The binder, a nanobody, covers a largely helical surface on a DUF2087 domain-containing protein from Streptomyces, where small and hydrophobic side chains lie beside a charged patch.

Target sequence: MLWRFSEGEGEMTEKPLTHKQALAAVIQALGGTWDTERAVLALRVAGYRPADDEAAGKEARRNLRELAQDGVIVRPDPDQAVYRPA

Starting nanobody: QVQLQESGGGLVQAGGSLRLSCAASGSISNILATGWYRQAPGKEREFVATIDSGGRTNYADSVKGRFTISRDNAKNTVYLQMNSLKPEDTAVYYCAVAQMRSGDYFSFRLYWGQGTQVTVSS

All structures and binding effects here are computed, not measured. Numbering is sequential along each chain, with no antibody scheme. Target residues are labelled as such; all others are the binder's. Each candidate is compared with the parent sequence, the best design so far.

## Candidate 1

L32->E/Y111->P is predicted to be strongly deleterious, and no reliable complex emerges. L32 in CDR1 rests against target V26, L41, A42 and V45, a greasy patch where a carboxylate is probably costly. Y111 has no stable contact, although proline could distort CDR3.

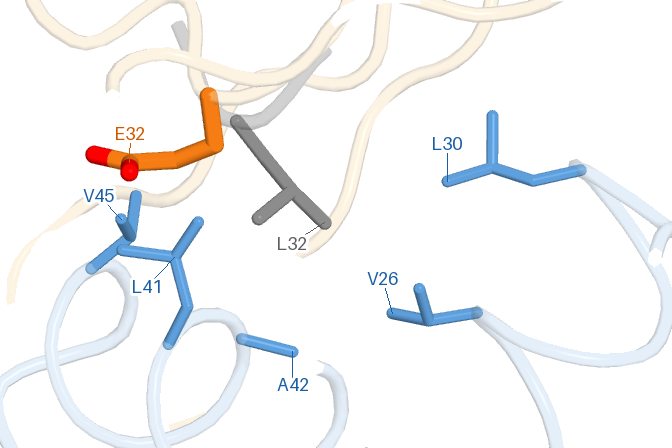
L32->E overlaid on the parent's pose near target V26, L41 and V45, with the old side chain gray, the new one orange and target residues blue. Only one of the repeated predictions is pictured each time, with dashes for its possible hydrogen bonds; the discussion ignores those that don't recur across predictions.

## Candidate 2

L32->P/S107->R is predicted to be very damaging, leaving the binding mode uncertain. Proline shortens the side chain facing that hydrophobic patch and constrains the backbone. S107 in CDR3 has no lasting contact to lose, but the added charge may also matter.

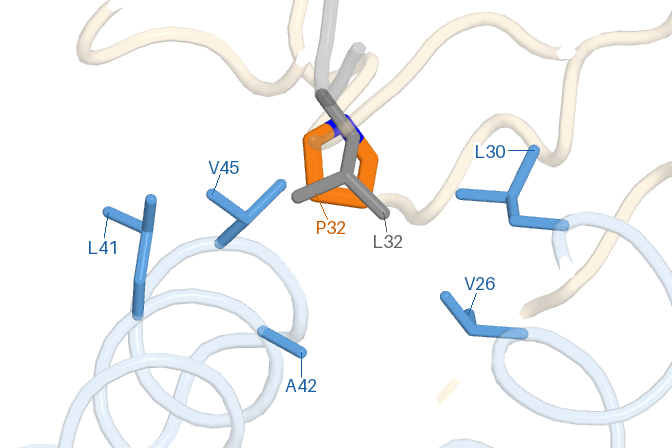
L32->P with target V26, L41, A42 and V45.

## Candidate 3

For S107->Y/L110->R, the predicted effect is severely deleterious, with no dependable docking. In CDR3, L110 only grazes target G8, A29 and L30, and S107 holds no contact. These sparse contacts do not explain the drop.

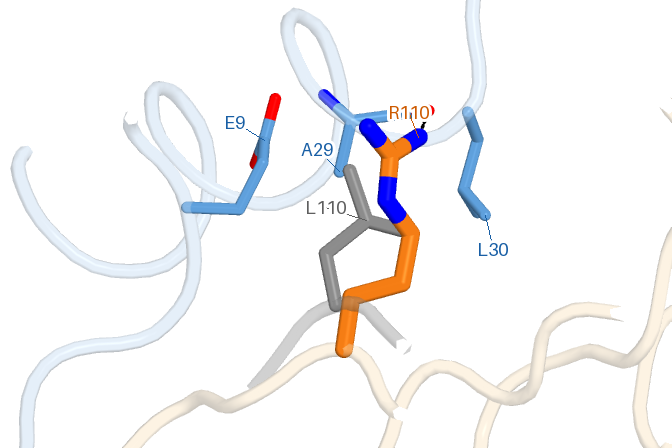
L110->R with target E9, A29 and L30.

## Candidate 4

N30->Y/N58->W is predicted to be highly damaging, and the complex is poorly defined. N30 in CDR1 just brushes target V45. N58 in CDR2 lies against target G32 and R38 and hydrogen-bonds to target T33. Tryptophan may be too bulky there, though the tyrosine could contribute.

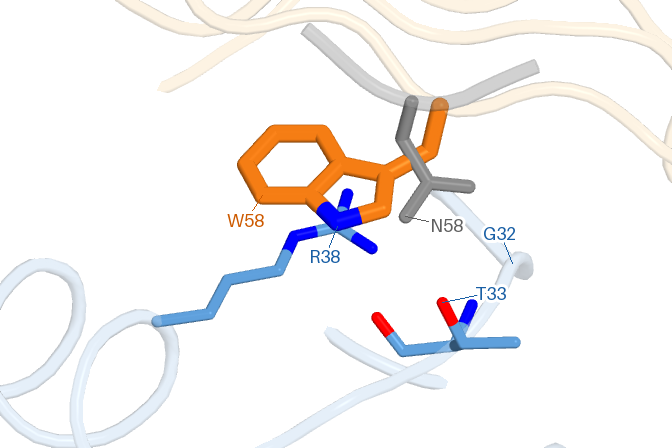
N58->W with target G32, T33 and R38.

## Candidate 5

L32->F/D104->N is predicted to be beneficial and becomes the parent sequence. F32 keeps leucine's partners and also reaches target L30 and W34, suggesting that the ring fills the hydrophobic patch better. N104 in CDR3 lightly touches target P16, where aspartate had no stable contact. N30 gains a hydrogen bond to the backbone of target V45, while M100 leaves that residue. Neither substitution is tested alone.

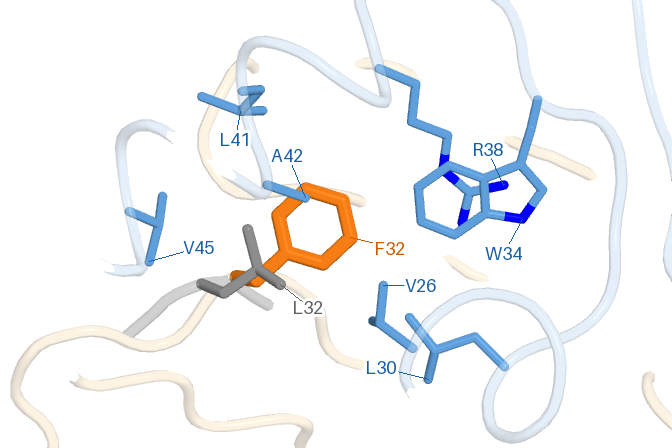
L32->F with target V26, L30, W34, L41 and V45.

## Candidate 6

I31->E/L110->D is predicted to be strongly deleterious, with no trustworthy pose. I31 in CDR1 skims target V45, and L110 skims target A29 and L30. Acids may be unwelcome at these nonpolar edges.

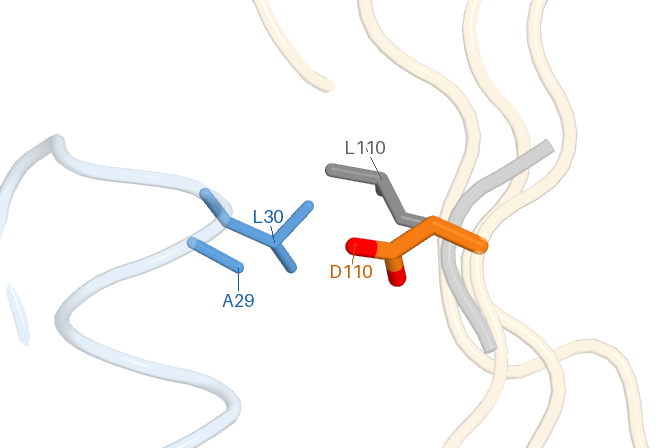
L110->D overlaid on the parent's pose near target A29 and L30.

## Candidate 7

The prediction for N58->P/L110->Y is very damaging, and the binder finds no clear placement. Proline cannot make N58's side-chain hydrogen bond to the backbone of target T33 and may disturb the strand. Tyrosine adds bulk beside target A29 and L30. Either could be responsible.

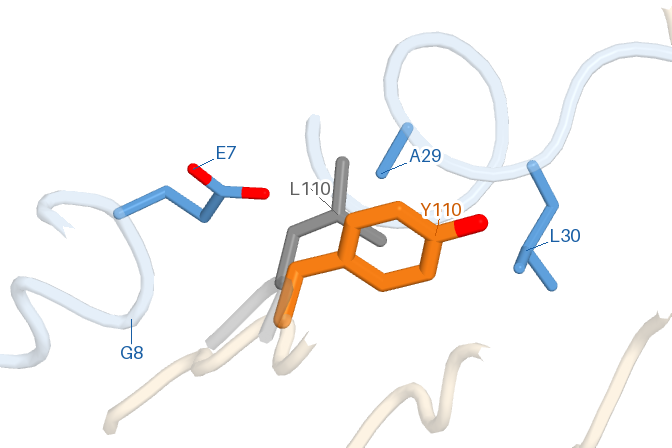
L110->Y with target E7, G8, A29 and L30.

## Candidate 8

N30->F/S102->F is predicted to be neutral, so the parent stays. F102 in CDR3 gains packing on target H19, A22, L43, A46 and G47 and keeps its backbone hydrogen bond to target A46. Hydrogen bonds from serine's hydroxyl to target A46 and from N30 to target V45 disappear. F108 picks up target F5, while F106 loses target A46. Gains and losses plausibly cancel.

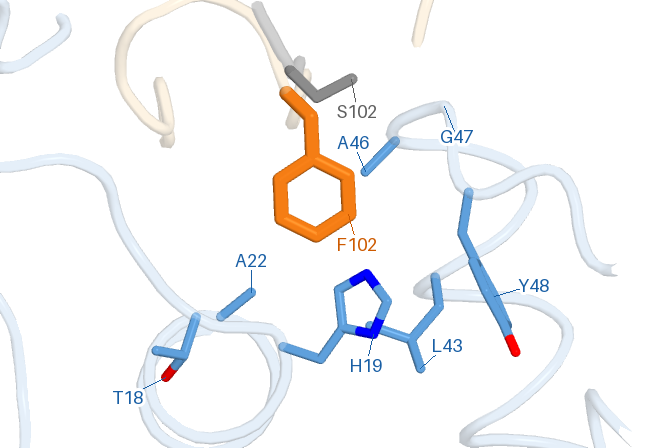
S102->F with target H19, A22, L43, A46 and G47.

## Candidate 9

T50->Q/Y105->I is predicted to be markedly deleterious. In CDR2, position 50 swaps a hydrogen bond to target R38 for one to the backbone of target L30, and framework Y37 stops packing on that leucine. In CDR3, Y105 lies along target T13 through P16, whereas isoleucine merely grazes target P16. Lost packing at either site may contribute.

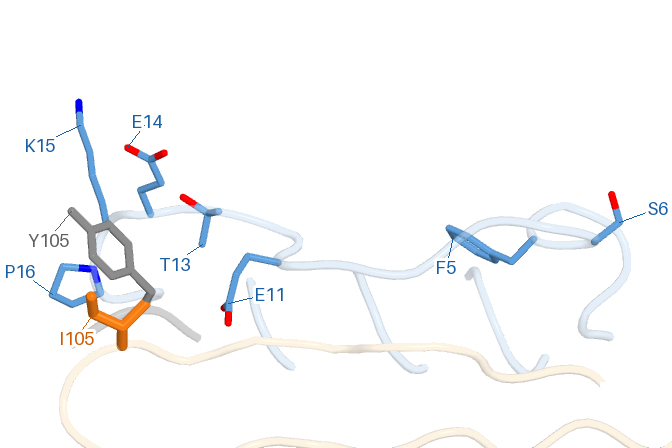
Y105->I with target T13, E14, K15 and P16.

## Candidate 10

T50->I/R56->A is predicted to be tolerated, with no real gain, and is not kept. I50 trades the hydrogen bond to target R38 for packing on target L30. Removing R56 in CDR2 costs salt bridges to target D35 and E37, and M100 loses target V26 and A42. In apparent compensation, target R38 now pairs with D52, hydrogen-bonds to A56's backbone and touches F32.

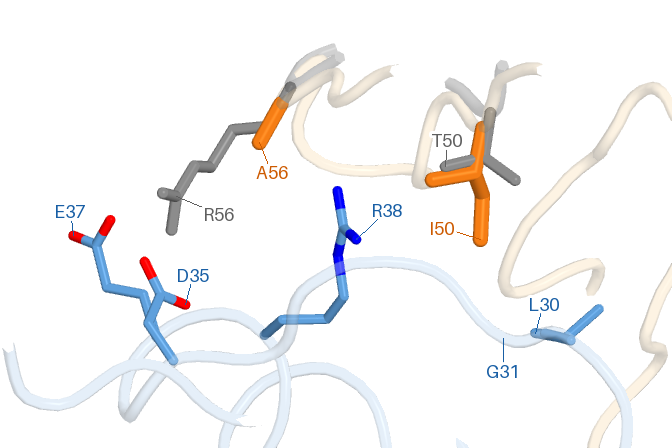
T50->I/R56->A with target L30, D35, E37 and R38.

## Candidate 11

I31->V/F32->W is predicted to be severely damaging, with no convincing complex. Valine only trims a marginal contact with target V45. The likelier cause is tryptophan outgrowing the space F32 occupies among target V26, L30, W34 and L41.

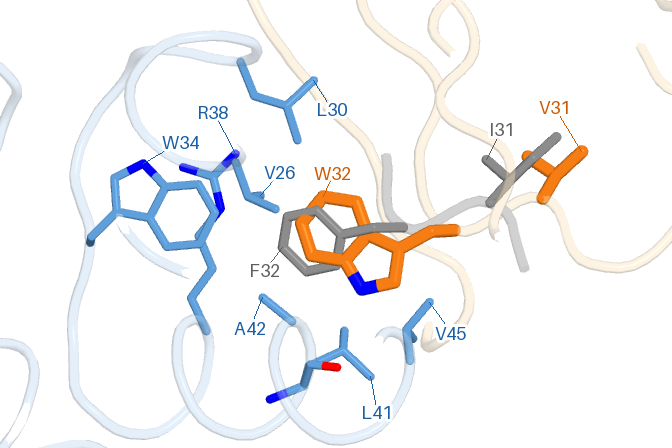
I31->V/F32->W with target V26, L30, W34, L41 and V45.

## Candidate 12

M100->F/Y105->F is predicted to be advantageous and is carried forward. In CDR3, F100 retains target V26 and A46 and exchanges target A42 for A22 and V45. A flat ring may suit these small nonpolar side chains. F105 gives up tyrosine's packing and only brushes target E14. L110 settles onto target A29, while F106 loses its packing on target L17 and A22. The substitutions share the credit.

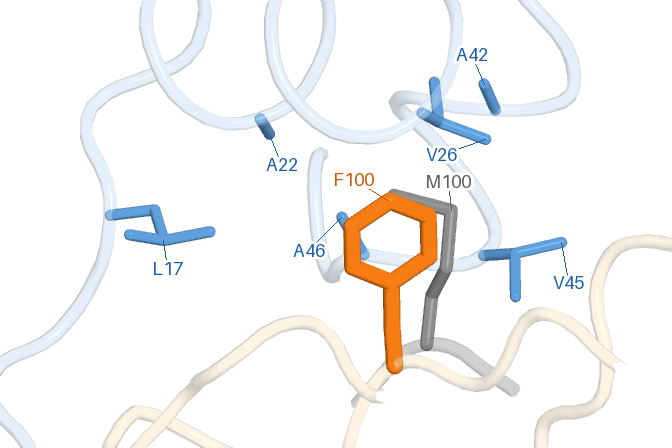
M100->F with target A22, V26, A42, V45 and A46.

## Candidate 13

F32->Y/D52->A is predicted to be strongly deleterious. Y32 keeps the ring's packing and even adds a hydrogen bond to the backbone of target R38, but burying a hydroxyl may cost more than that repays. In CDR2, A52 loses most of aspartate's contact with target L41, and N58's hydrogen bonds to target T33 vanish.

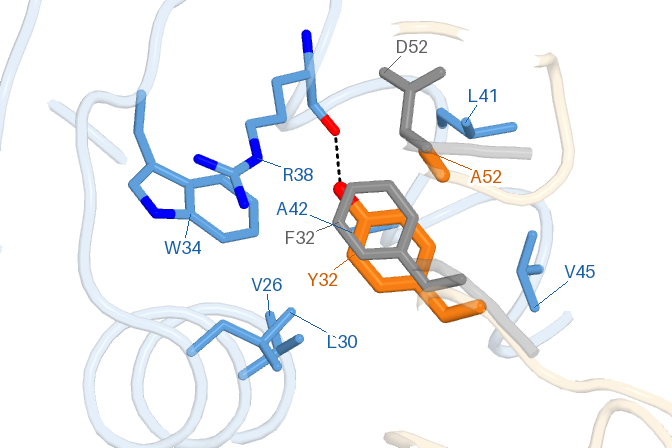
F32->Y/D52->A with target V26, W34, R38 and L41.

## Candidate 14

N58->F/S102->G is predicted to be beneficial and becomes the new parent. F58 gives up target G32 and the hydrogen bonds to target T33, and lies against target R38, an arginine being a common partner for aromatic rings. Position 102 has no stable contact before or after, but glycine may let CDR3 relax: F105 gains a backbone hydrogen bond to target A46. Either substitution could drive the gain.

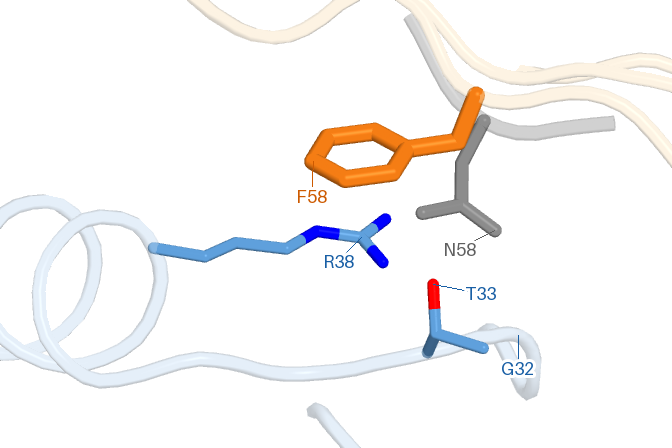
N58->F with target G32, T33 and R38.

## Candidate 15

I31->L/D52->E is predicted to be very damaging. Position 31 still just skims target V45. E52 keeps target L41 and adds a salt bridge to target R38, while T50 loses its hydrogen bond to that arginine. The longer acid may disrupt the arrangement around target R38, though leucine could also alter CDR1.

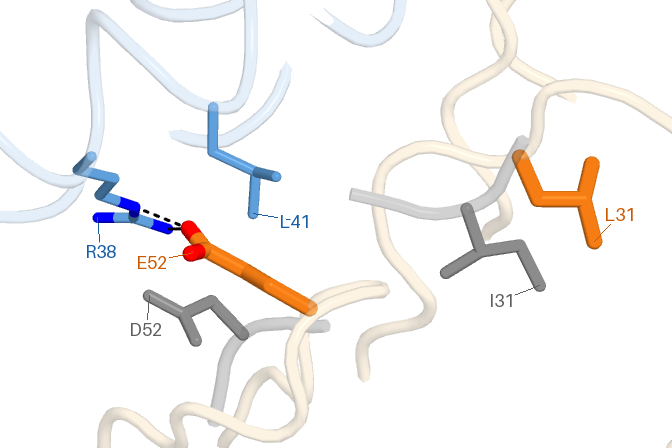
I31->L/D52->E with target R38 and L41.

## Candidate 16

For A98->L/F108->I, both in CDR3, the predicted effect is highly deleterious. L98 adds target V26 to alanine's contact with target L30. I108 leaves the ring's site on target A25, V26 and A29 for target L17 and A22, and F100 loses target A22. Crowding, loss of the ring, or both may shift the loop.

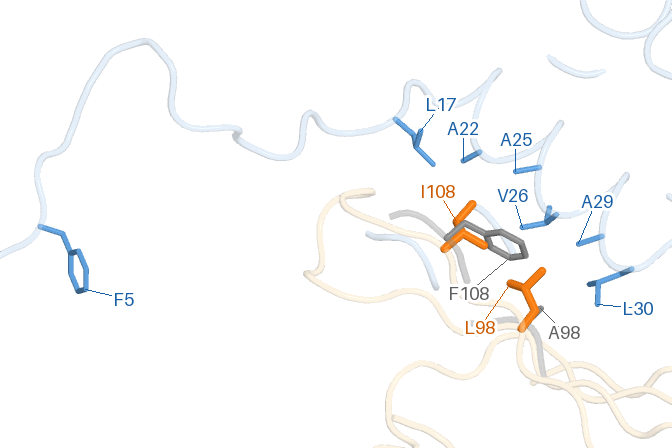
A98->L/F108->I with target L17, A22, V26, A29 and L30.

## Candidate 17

F106->Y/F108->L is predicted to be severely damaging. Position 106 stays peripheral, brushing target L17 and now E14. L108 holds target A25 and V26 but misses A29. N104 loses its backbone hydrogen bond to target A46, and F105 loses target L43. This again suggests that the F108 ring helps seat CDR3.

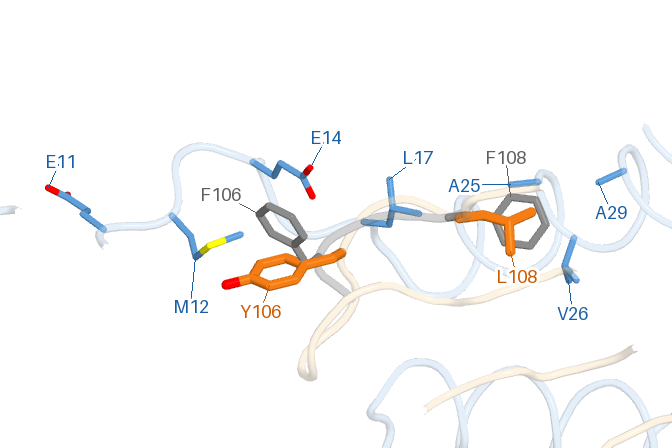
F106->Y/F108->L with target E14, L17, A25, V26 and A29.

## The resulting design

Candidate 14 is the overall best, predicted to be far better than the start and to form a well-defined interface. It carries L32->F/N58->F/M100->F/S102->G/D104->N/Y105->F.

Final sequence: QVQLQESGGGLVQAGGSLRLSCAASGSISNIFATGWYRQAPGKEREFVATIDSGGRTFYADSVKGRFTISRDNAKNTVYLQMNSLKPEDTAVYYCAVAQFRGGNFFSFRLYWGQGTQVTVSS

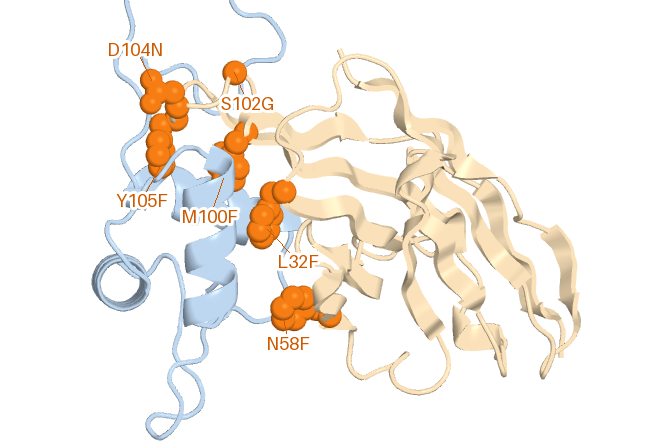
The whole final complex, with the target pale blue, the binder pale orange and side chains that differ from the start as orange spheres.

## What this target wants

The predictions favor phenylalanines across the target's hydrophobic helical face. F32 covers target V26, L30, W34, L41, A42 and V45, F100 spans target A22 to A46 across the two helices, and F108 rests on target A25, V26 and A29. In the final model, F105 packs around target L17, H19, L43 and Y48, and backbone hydrogen bonds from N104 and F105 hold target A46. Y37 and a small A98 meet target L30.

At the charged edge, the predictions favor F58 against target R38 and a short acid at 52 beside target L41. T50 and R56 supply polar contacts but can be replaced together at little predicted cost.

Because substitutions come in pairs, the warnings are inferences. Avoid charge, proline, tyrosine or tryptophan at 32, tryptophan or proline at 58, aliphatic replacements at 108, and charge or extra bulk at 110. A new hydrogen bond or salt bridge does not by itself ensure better predicted binding.